# Nanobody mutations at the surface of a DUF968 protein

A lone tyrosine supplies the only aromatic ring in this site on a DUF968 domain-containing protein. It sits in a helix beside an isoleucine, with glutamates and a glycine-rich loop nearby.

Target sequence: MSKTKEEKKHLERVASLGCIVCRNSGRYDIPAEVHHIRNGAGIGRRNSHFETIPLCPAHHRTGGVGIAFHAAPRTFESIYGTERELLKQVQEILSS

Starting nanobody (VHH): EVQLVESGGGLVQPGRSLTLSCAASGFTSPIRAWGWYRQAPGKQRELVAAIDDGSTYYADSVKGRFTISRDNAKNSIYLQMNSLRPEDTALYYCAALDSSTIKHYWGQGTQVTVSS

Predicted starting complex, target first:
């Protein structure tokens, strides 16, 4: 799997924002992992490196139901916003 | 300026009931979703109940005993806690998601202690 120079730069910019959920709670610069949006297209579509959001380990994987996306995606989206809403925020921050 | 204030906590005997309230102020947009969380000493914070556009979620440990409800006119939510047990002892927090900004806010918490 290879990334273009442009894709690599984009992923670095996304990660540098810190966790978008923590940011929305007023906590900036919380170290984040890159999460690729899973609901972008039908079966077989590859996830784009340009459709990514930064989530800290707790909000991404380890924080349990009501905290981590991977524990309960629908509950996460009800509490913190949908993947697409968070993606829109990230893209707006990066384009400003 | 945005505030969430919980109330209704206290010391109660096992088997009794409490109603927690959470009132929001300072929001300029409708609140899209609310949650009740709790944290006992030495344990991780856990989601207890959540409510959005009429959909509700409950943790398995409280299903059938706790009921979340919403009063949009008062910009408030409630947690009716029935058949309380000692393991329900915790600091209970209210949280809310602003619909426009998707900012997420937390209250300071209200203590519930279930003890004989």
């Amino acid at each position: 799997m290879s990334k273009t120079k442009e894709e690599k730069k984009h992923l670095e910019r996304v990660a540098s924002l810190g966790c978008i959920v923590c940011r929305n709670s007023g906590r900036y610069d919380i170290p984040a992992e890159v999460h690729h949006i899973r609901n972008g297209a039908g079966i077989g579509r590859r996830n784009s490196h340009f459709e990514t959001i930064p989530l800290c380990p707790a909000h991404h994987r380890t924080g349990g139901v009501g905290i981590a996306f991977h524990a309960a995606p629908r509950t996460f989206e009800s509490i913190y916003g949908t993947e697409r809403e968070l993606l829109k925020q990230v893209q707006e921050i990066l384009s400003s | 300026e945005v505030q969430l204030v919980e109330s209704g906590g206290g010391l109660v005997q096992p088997g009794r009931s409490l109603t927690l309230s959470c009132a929001a102020s300072g929001f300029t947009s409708p609140i899209r979703a609310w949650g009740w969380y709790r944290q006992a000493p030495g344990k991780q914070r856990e989601l207890v109940a959540a409510i959005d556009d009429g959909s509700t979620y409950y943790a398995d440990s409280v299903k059938g005993r706790f009921t979340i409800s919403r009063d949009n006119a008062k910009n408030s939510i409630y947690l009716q806690m029935n058949s309380l047990r000692p393991e329900d002892t915790a600091l209970y927090y209210c949280a809310a998601l602003d619909s426009s900004t998707i900012k997420h806010y937390w209250g300071q918490g209200t203590q519930v202690t279930v003890s004989s």

Numbering runs sequentially along each chain. Each trial mutates the incumbent, the best nanobody so far. All structures and outcomes here come from computational prediction, not measurement.

## Trial 1: Ile102→Tyr

With Ile102→Tyr in CDR3, computed binding goes down sharply. Isoleucine rests against the target's helical Glu85 and Gln89, whereas the tyrosine variant has no reliable placement. The ring may be too bulky here.

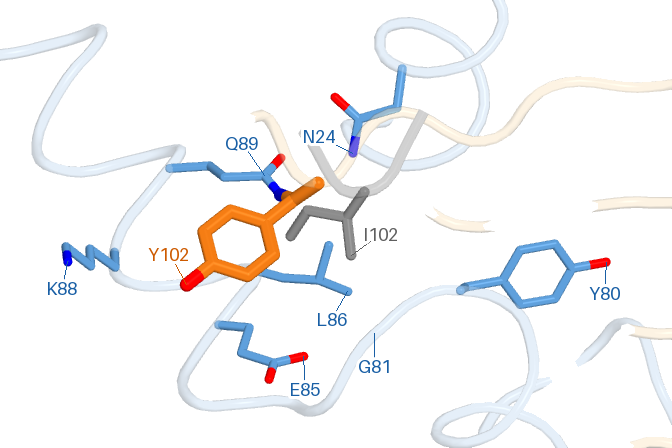
Ile102→Tyr, with the old side chain gray, the new one orange, and target residues including Glu85 and Gln89 blue. Throughout, dashed lines are the polar contacts of just the one model drawn; the text counts only contacts that most of the models share.

## Trial 2: Leu97→Phe and His104→Val

Together, Leu97→Phe and His104→Val in CDR3 are predicted to destabilize the complex. Both original residues touch target Ile79 and Tyr80, and His104 shares a backbone hydrogen bond with target Asn24. The variant's position is uncertain, and neither mutation can be singled out.

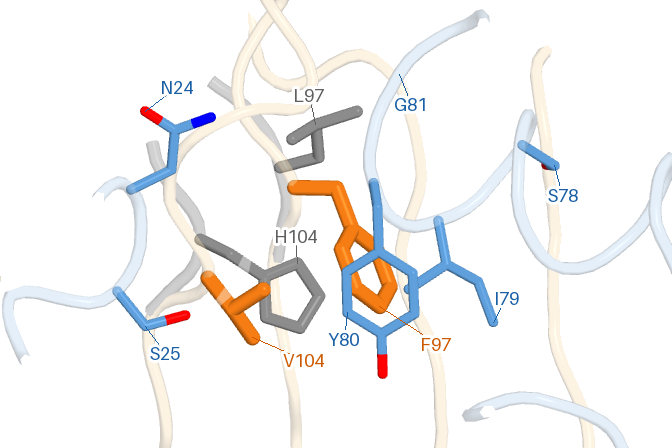
Leu97→Phe and His104→Val, overlaid on the earlier pose near target Ile79 and Tyr80.

## Trial 3: Ile102→Val

Ile102→Val is computed to be unfavorable. Valine keeps isoleucine's branching but loses a carbon, perhaps shortening its reach toward target Glu85 and Gln89. No dependable pose emerges to confirm this.

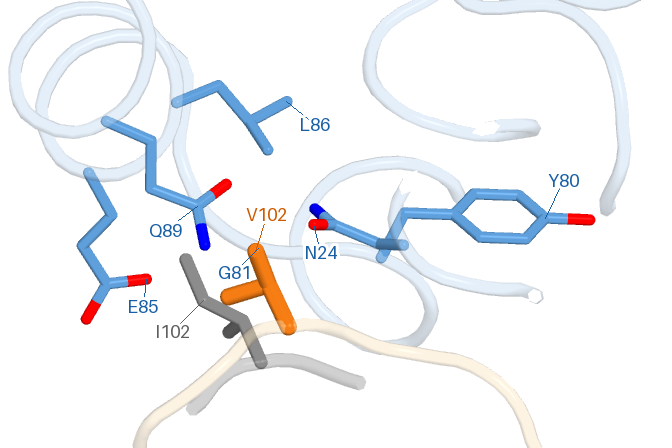
Ile102→Val, overlaid on the earlier pose near target Glu85 and Gln89.

## Trial 4: Asp52→Thr

Asp52→Thr in CDR2 is predicted to stabilize the complex and is carried forward. A hydrogen bond to target Ser78 gives way to packing against it, while binder Ala50 and Trp106 gain contacts with target Ile79 and Ser25, respectively. Neutral threonine may be easier to bury than a carboxylate.

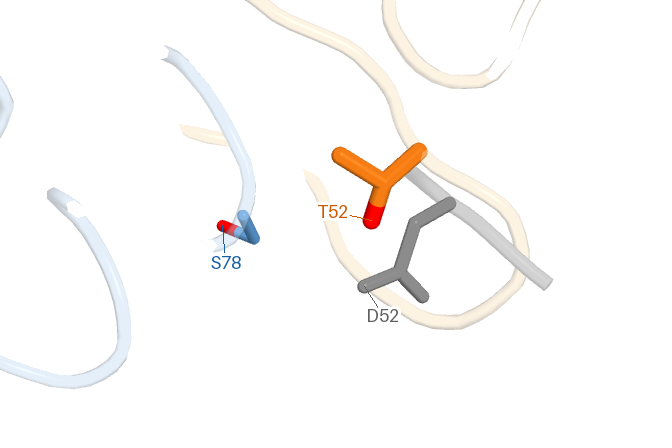
Asp52→Thr beside target Ser78.

## Trial 5: Arg32→Lys and Leu97→Tyr

Computed binding falls steeply with Arg32→Lys in CDR1 and Leu97→Tyr in CDR3. Arginine forms a salt bridge with target Glu85, and leucine grazes the target from Ser78 to Gly81. Despite keeping the positive charge, the variant cannot be placed confidently; either mutation could be responsible.

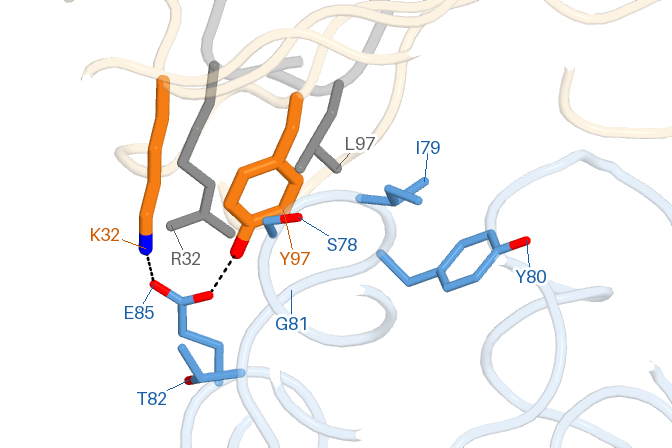
Arg32→Lys and Leu97→Tyr near target Ile79, Tyr80 and Glu85.

## Trial 6: Ala33→Phe and His104→Ile

Ala33→Phe in CDR1 and His104→Ile in CDR3 leave computed binding about level, so the incumbent stays. The nanobody adopts a different pose. Ala33 skims target Ser78 and Ile79, but Phe33 meets the target loop at Gly66 and Ile67. Position 104 likewise trades target Asn24 and Tyr80 for Ile67, so new packing may offset what is lost.

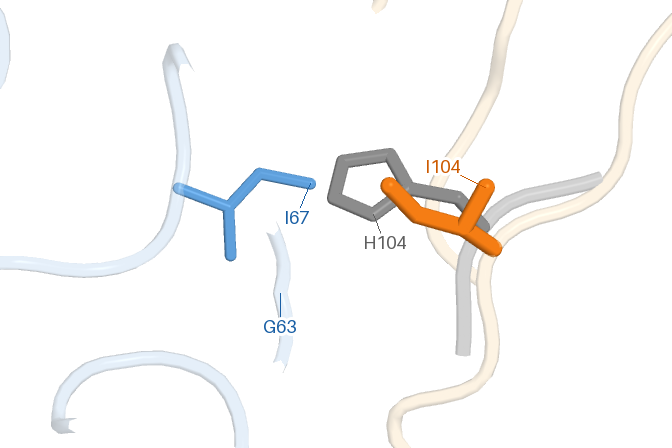
His104→Ile near target Gly63 and Ile67, with the old binder overlaid on the new pose.

## Trial 7: Lys103→Arg and His104→Phe

Computed binding goes up with Lys103→Arg and His104→Phe in CDR3, and both are kept. Phe104 retains the backbone hydrogen bond to target Asn24 and extends its packing from target Tyr80 to Ser25 and Ile79. Arg103, like the lysine, only brushes the target.

Elsewhere, binder Tyr37 gains target Ile67, while binder Ile102 and Trp106 lose target Glu85 and Ser25, respectively. A nonpolar ring plausibly suits this hydrophobic patch, though the trial cannot divide the credit.

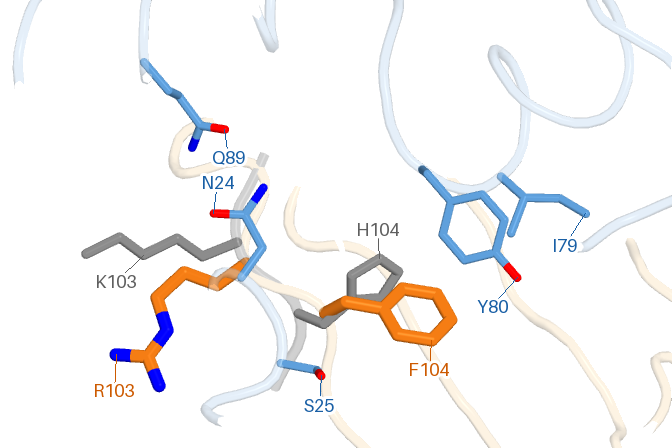
Lys103→Arg and His104→Phe near target Asn24, Ile79 and Tyr80.

## Trial 8: Ser29→Gly and Arg32→Tyr

The CDR1 pair Ser29→Gly and Arg32→Tyr is computed to be strongly unfavorable. Ser29 has no lasting target contact, whereas Arg32 pairs with target Glu85. Losing that charge is a likely cause, but glycine could also loosen the loop, and the variant's pose is unresolved.

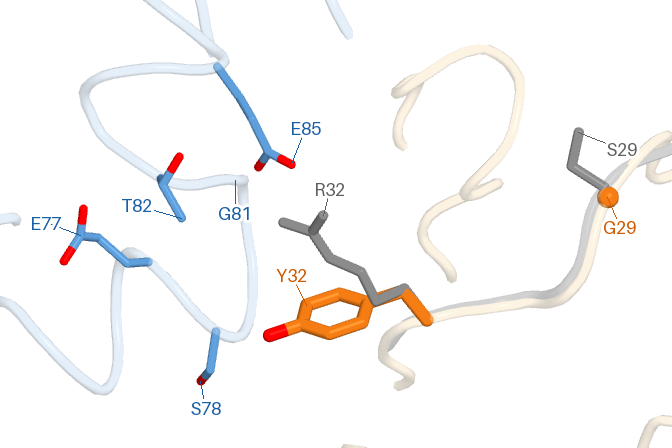
Ser29→Gly and Arg32→Tyr, overlaid on the earlier pose near target Glu77 and Glu85.

## Trial 9: Arg32→Pro

Arg32→Pro is predicted to destabilize the complex severely. Proline cannot replace the salt bridge to target Glu85, and its ring may distort CDR1. No convincing placement results.

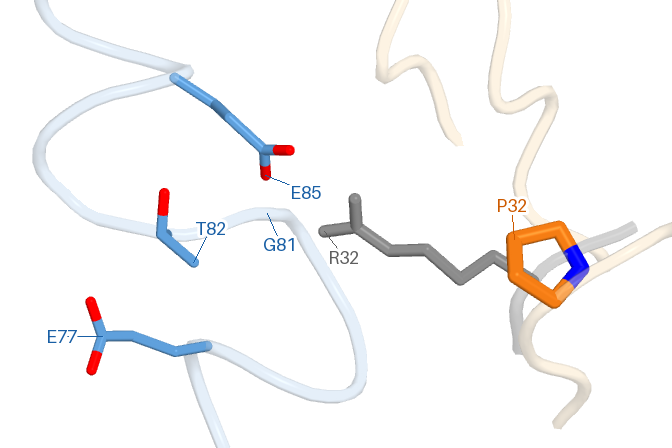
Arg32→Pro, overlaid on the earlier pose near target Glu85.

## Trial 10: Ser55→Gly and Leu97→Met

Ser55→Gly in CDR2 and Leu97→Met in CDR3 are computed to be favorable, giving a new incumbent. Position 55 has no persistent target contact either way. Leucine lies against target Tyr80, while methionine lightly skirts target Ser78 through Gly81.

Binder Ile102 gains packing with target Glu85 and Leu86 but loses a backbone hydrogen bond to target Asn24. Flexible, unbranched methionine may let CDR3 settle differently.

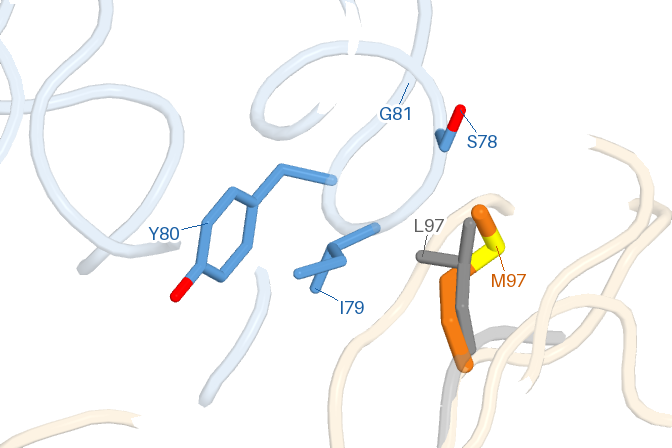
Leu97→Met beside target Ser78 through Gly81.

## Trial 11: Met97→Leu

Met97→Leu sends computed binding far down. Leucine restores packing against target Tyr80, so the contacts alone do not explain the loss. Because binder Gly55 remains, this reversal points to methionine as the source of the previous gain.

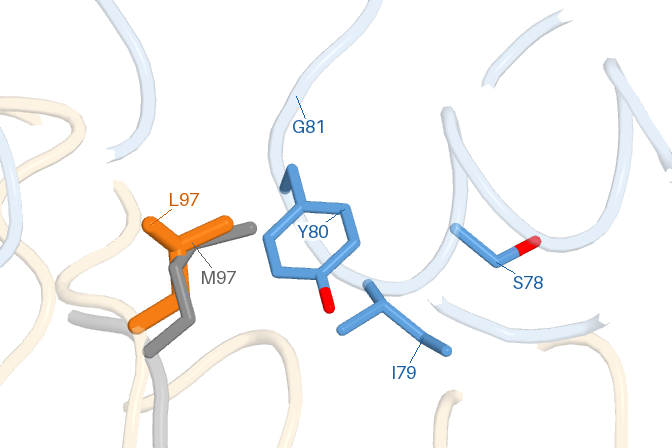
Met97→Leu beside target Ser78 through Gly81.

## Trial 12: Arg103→Gly and Phe104→Leu

Combining Arg103→Gly and Phe104→Leu is predicted to destabilize the complex greatly. Position 103 still grazes target Asn24. Leu104 keeps target Tyr80 but loses Ile79 and the backbone bond to Asn24, and binder Ala33 also loses target Ile79. Both the missing ring and a floppier loop could contribute.

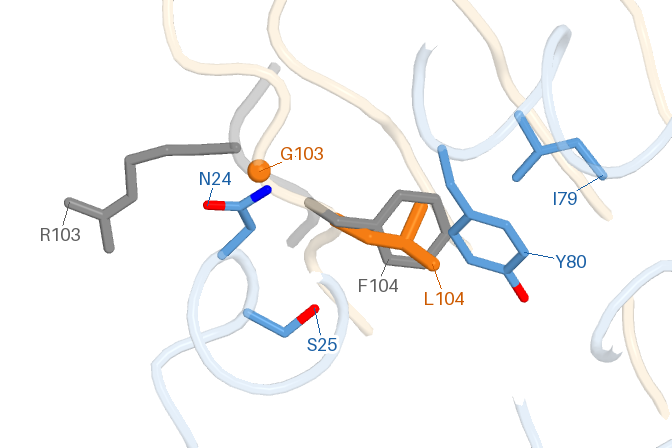
Arg103→Gly and Phe104→Leu near target Asn24, Ile79 and Tyr80.

## Trial 13: Tyr57→Gln and Met97→His

Computed binding goes down with Tyr57→Gln in CDR2 and Met97→His in CDR3. Position 57 loses its faint contact with target Thr75 and Ser78. In an altered pose, His97 lies against target Tyr28 and Asp29 and hydrogen-bonds to the former's backbone. These contacts apparently do not make up for the old arrangement.

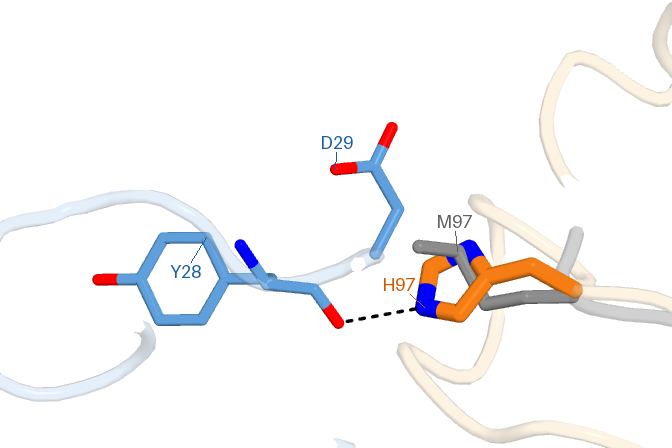
Met97→His near target Tyr28 and Asp29, with the old binder overlaid on the new pose.

## Trial 14: Ala33→Ile and Ile102→Leu

Ala33→Ile with Ile102→Leu is computed to be highly unfavorable. In the incumbent, Ala33 fits against target Ile79, and Ile102 against target Glu85, Leu86 and Gln89. Added bulk or shifted branching may spoil the fit, though the variant offers no trustworthy pose to inspect.

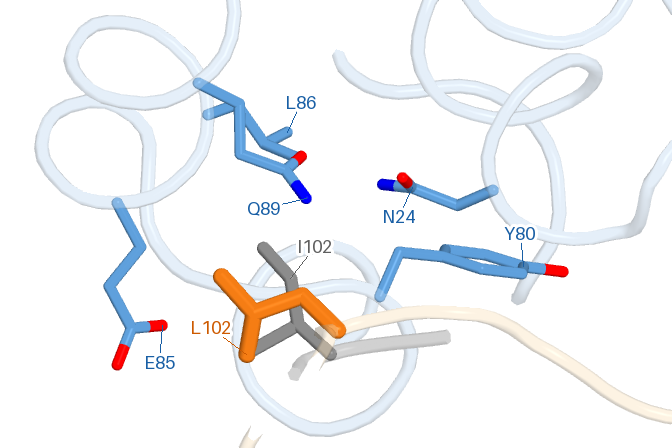
Ile102→Leu, overlaid on the earlier pose near target Glu85, Leu86 and Gln89.

## Trial 15: Arg32→Ser

Arg32→Ser brings a large drop in computed binding. Serine is short and neutral, unable to reproduce the salt bridge to target Glu85, which may explain why the nanobody's placement becomes uncertain.

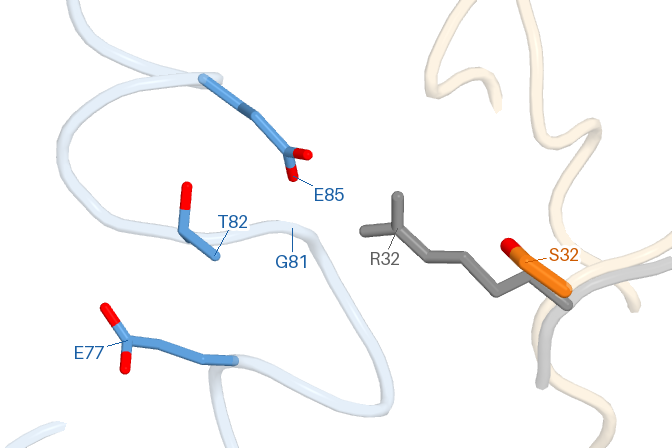
Arg32→Ser near target Thr82 and Glu85.

## Trial 16: Arg32→Tyr and Tyr57→Trp

Arg32→Tyr and Tyr57→Trp together are predicted to destabilize the complex heavily. They remove the charged partner of target Glu85 and enlarge a side chain that just reaches target Thr75 and Ser78. No clear pose emerges, echoing the earlier arginine replacements, although tryptophan's share is unknown.

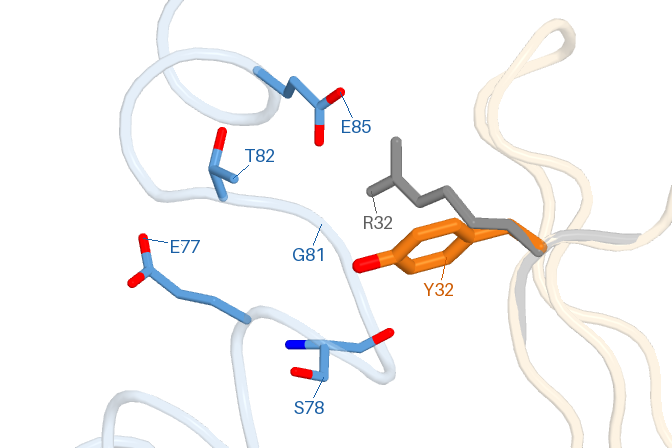
Arg32→Tyr, overlaid on the earlier pose near target Glu77 and Glu85.

## Trial 17: Phe104→Thr

Phe104→Thr lowers computed binding. The backbone bond to target Asn24 survives, but threonine gives up the packing against target Ile79 and Tyr80. Binder Met97 picks up the latter contact, yet the net loss suggests that the ring itself matters.

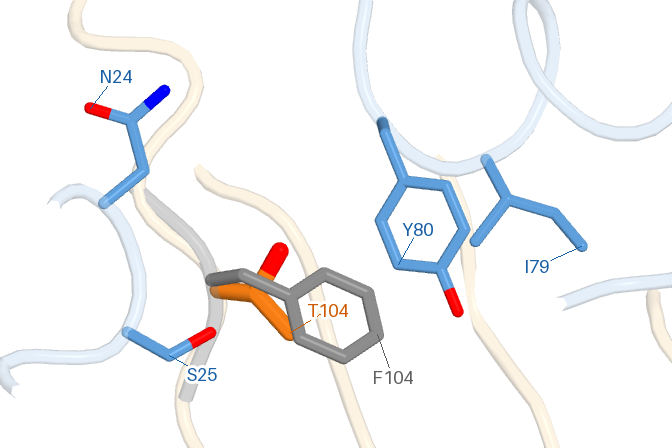
Phe104→Thr near target Asn24, Ile79 and Tyr80.

## Trial 18: Arg32→Lys

On its own, Arg32→Lys is computed to be very unfavorable. Lysine loses the salt bridge to target Glu85 and finds no stable substitute, while binder Ile102 loses target Leu86. Charge alone seems insufficient; arginine's longer reach and forked guanidinium group probably count too.

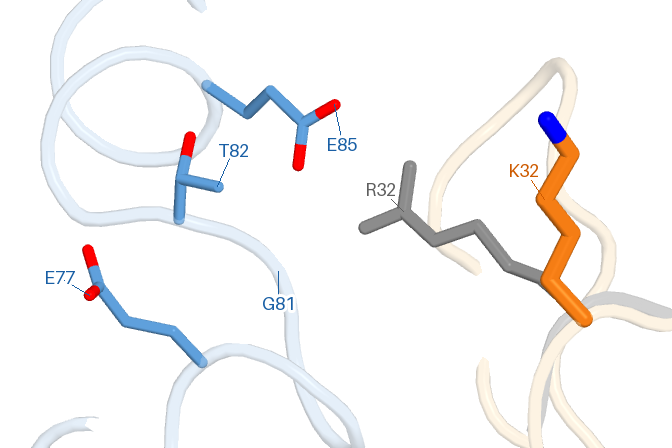
Arg32→Lys near target Thr82 and Glu85.

## The resulting design

The best variant comes from trial 10 and carries Asp52→Thr, Ser55→Gly, Leu97→Met, Lys103→Arg and His104→Phe. Its computed binding is far better than the starting nanobody's, and its interface is predicted with moderate confidence.

Final sequence: EVQLVESGGGLVQPGRSLTLSCAASGFTSPIRAWGWYRQAPGKQRELVAAITDGGTYYADSVKGRFTISRDNAKNSIYLQMNSLRPEDTALYYCAAMDSSTIRFYWGQGTQVTVSS

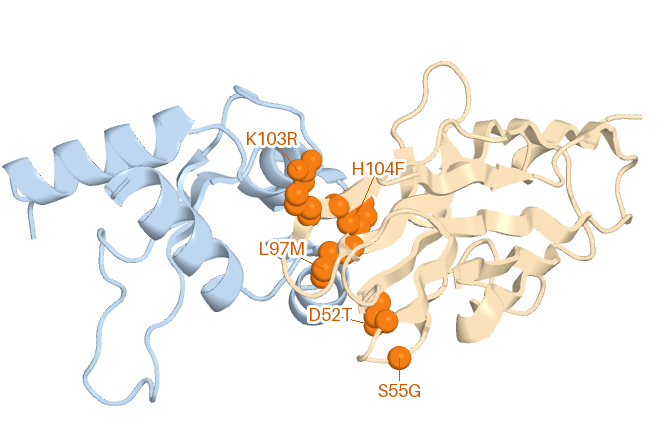
The whole final complex, with the target pale blue, the binder pale orange and side chains that differ from the start as orange spheres.

## What this target wants from a binder

Around the target's Glu85, the predictions favor arginine at binder position 32 for the salt bridge, and isoleucine at 102 for packing along the helix. Around target Ser78, Ile79 and Tyr80, they favor an aromatic phenylalanine at 104, a flexible methionine at 97 and a neutral threonine at 52. Binder Gly55 and Arg103 have no separately established benefit.

The framework also takes part, though no trial mutates it. In the model, binder Tyr37 hydrogen-bonds to target Gly66 and Tyr80, binder Gln44 bonds to the backbone of target Thr62, and binder Leu47 covers target Gly66 and Ile79.

The predictions argue against replacing Arg32, even with lysine, against resizing Ile102, against returning Met97 to leucine, and against trading Phe104 for a smaller, nonaromatic residue. On this surface, matching charge or hydrophobicity appears insufficient unless the side chain's shape fits too.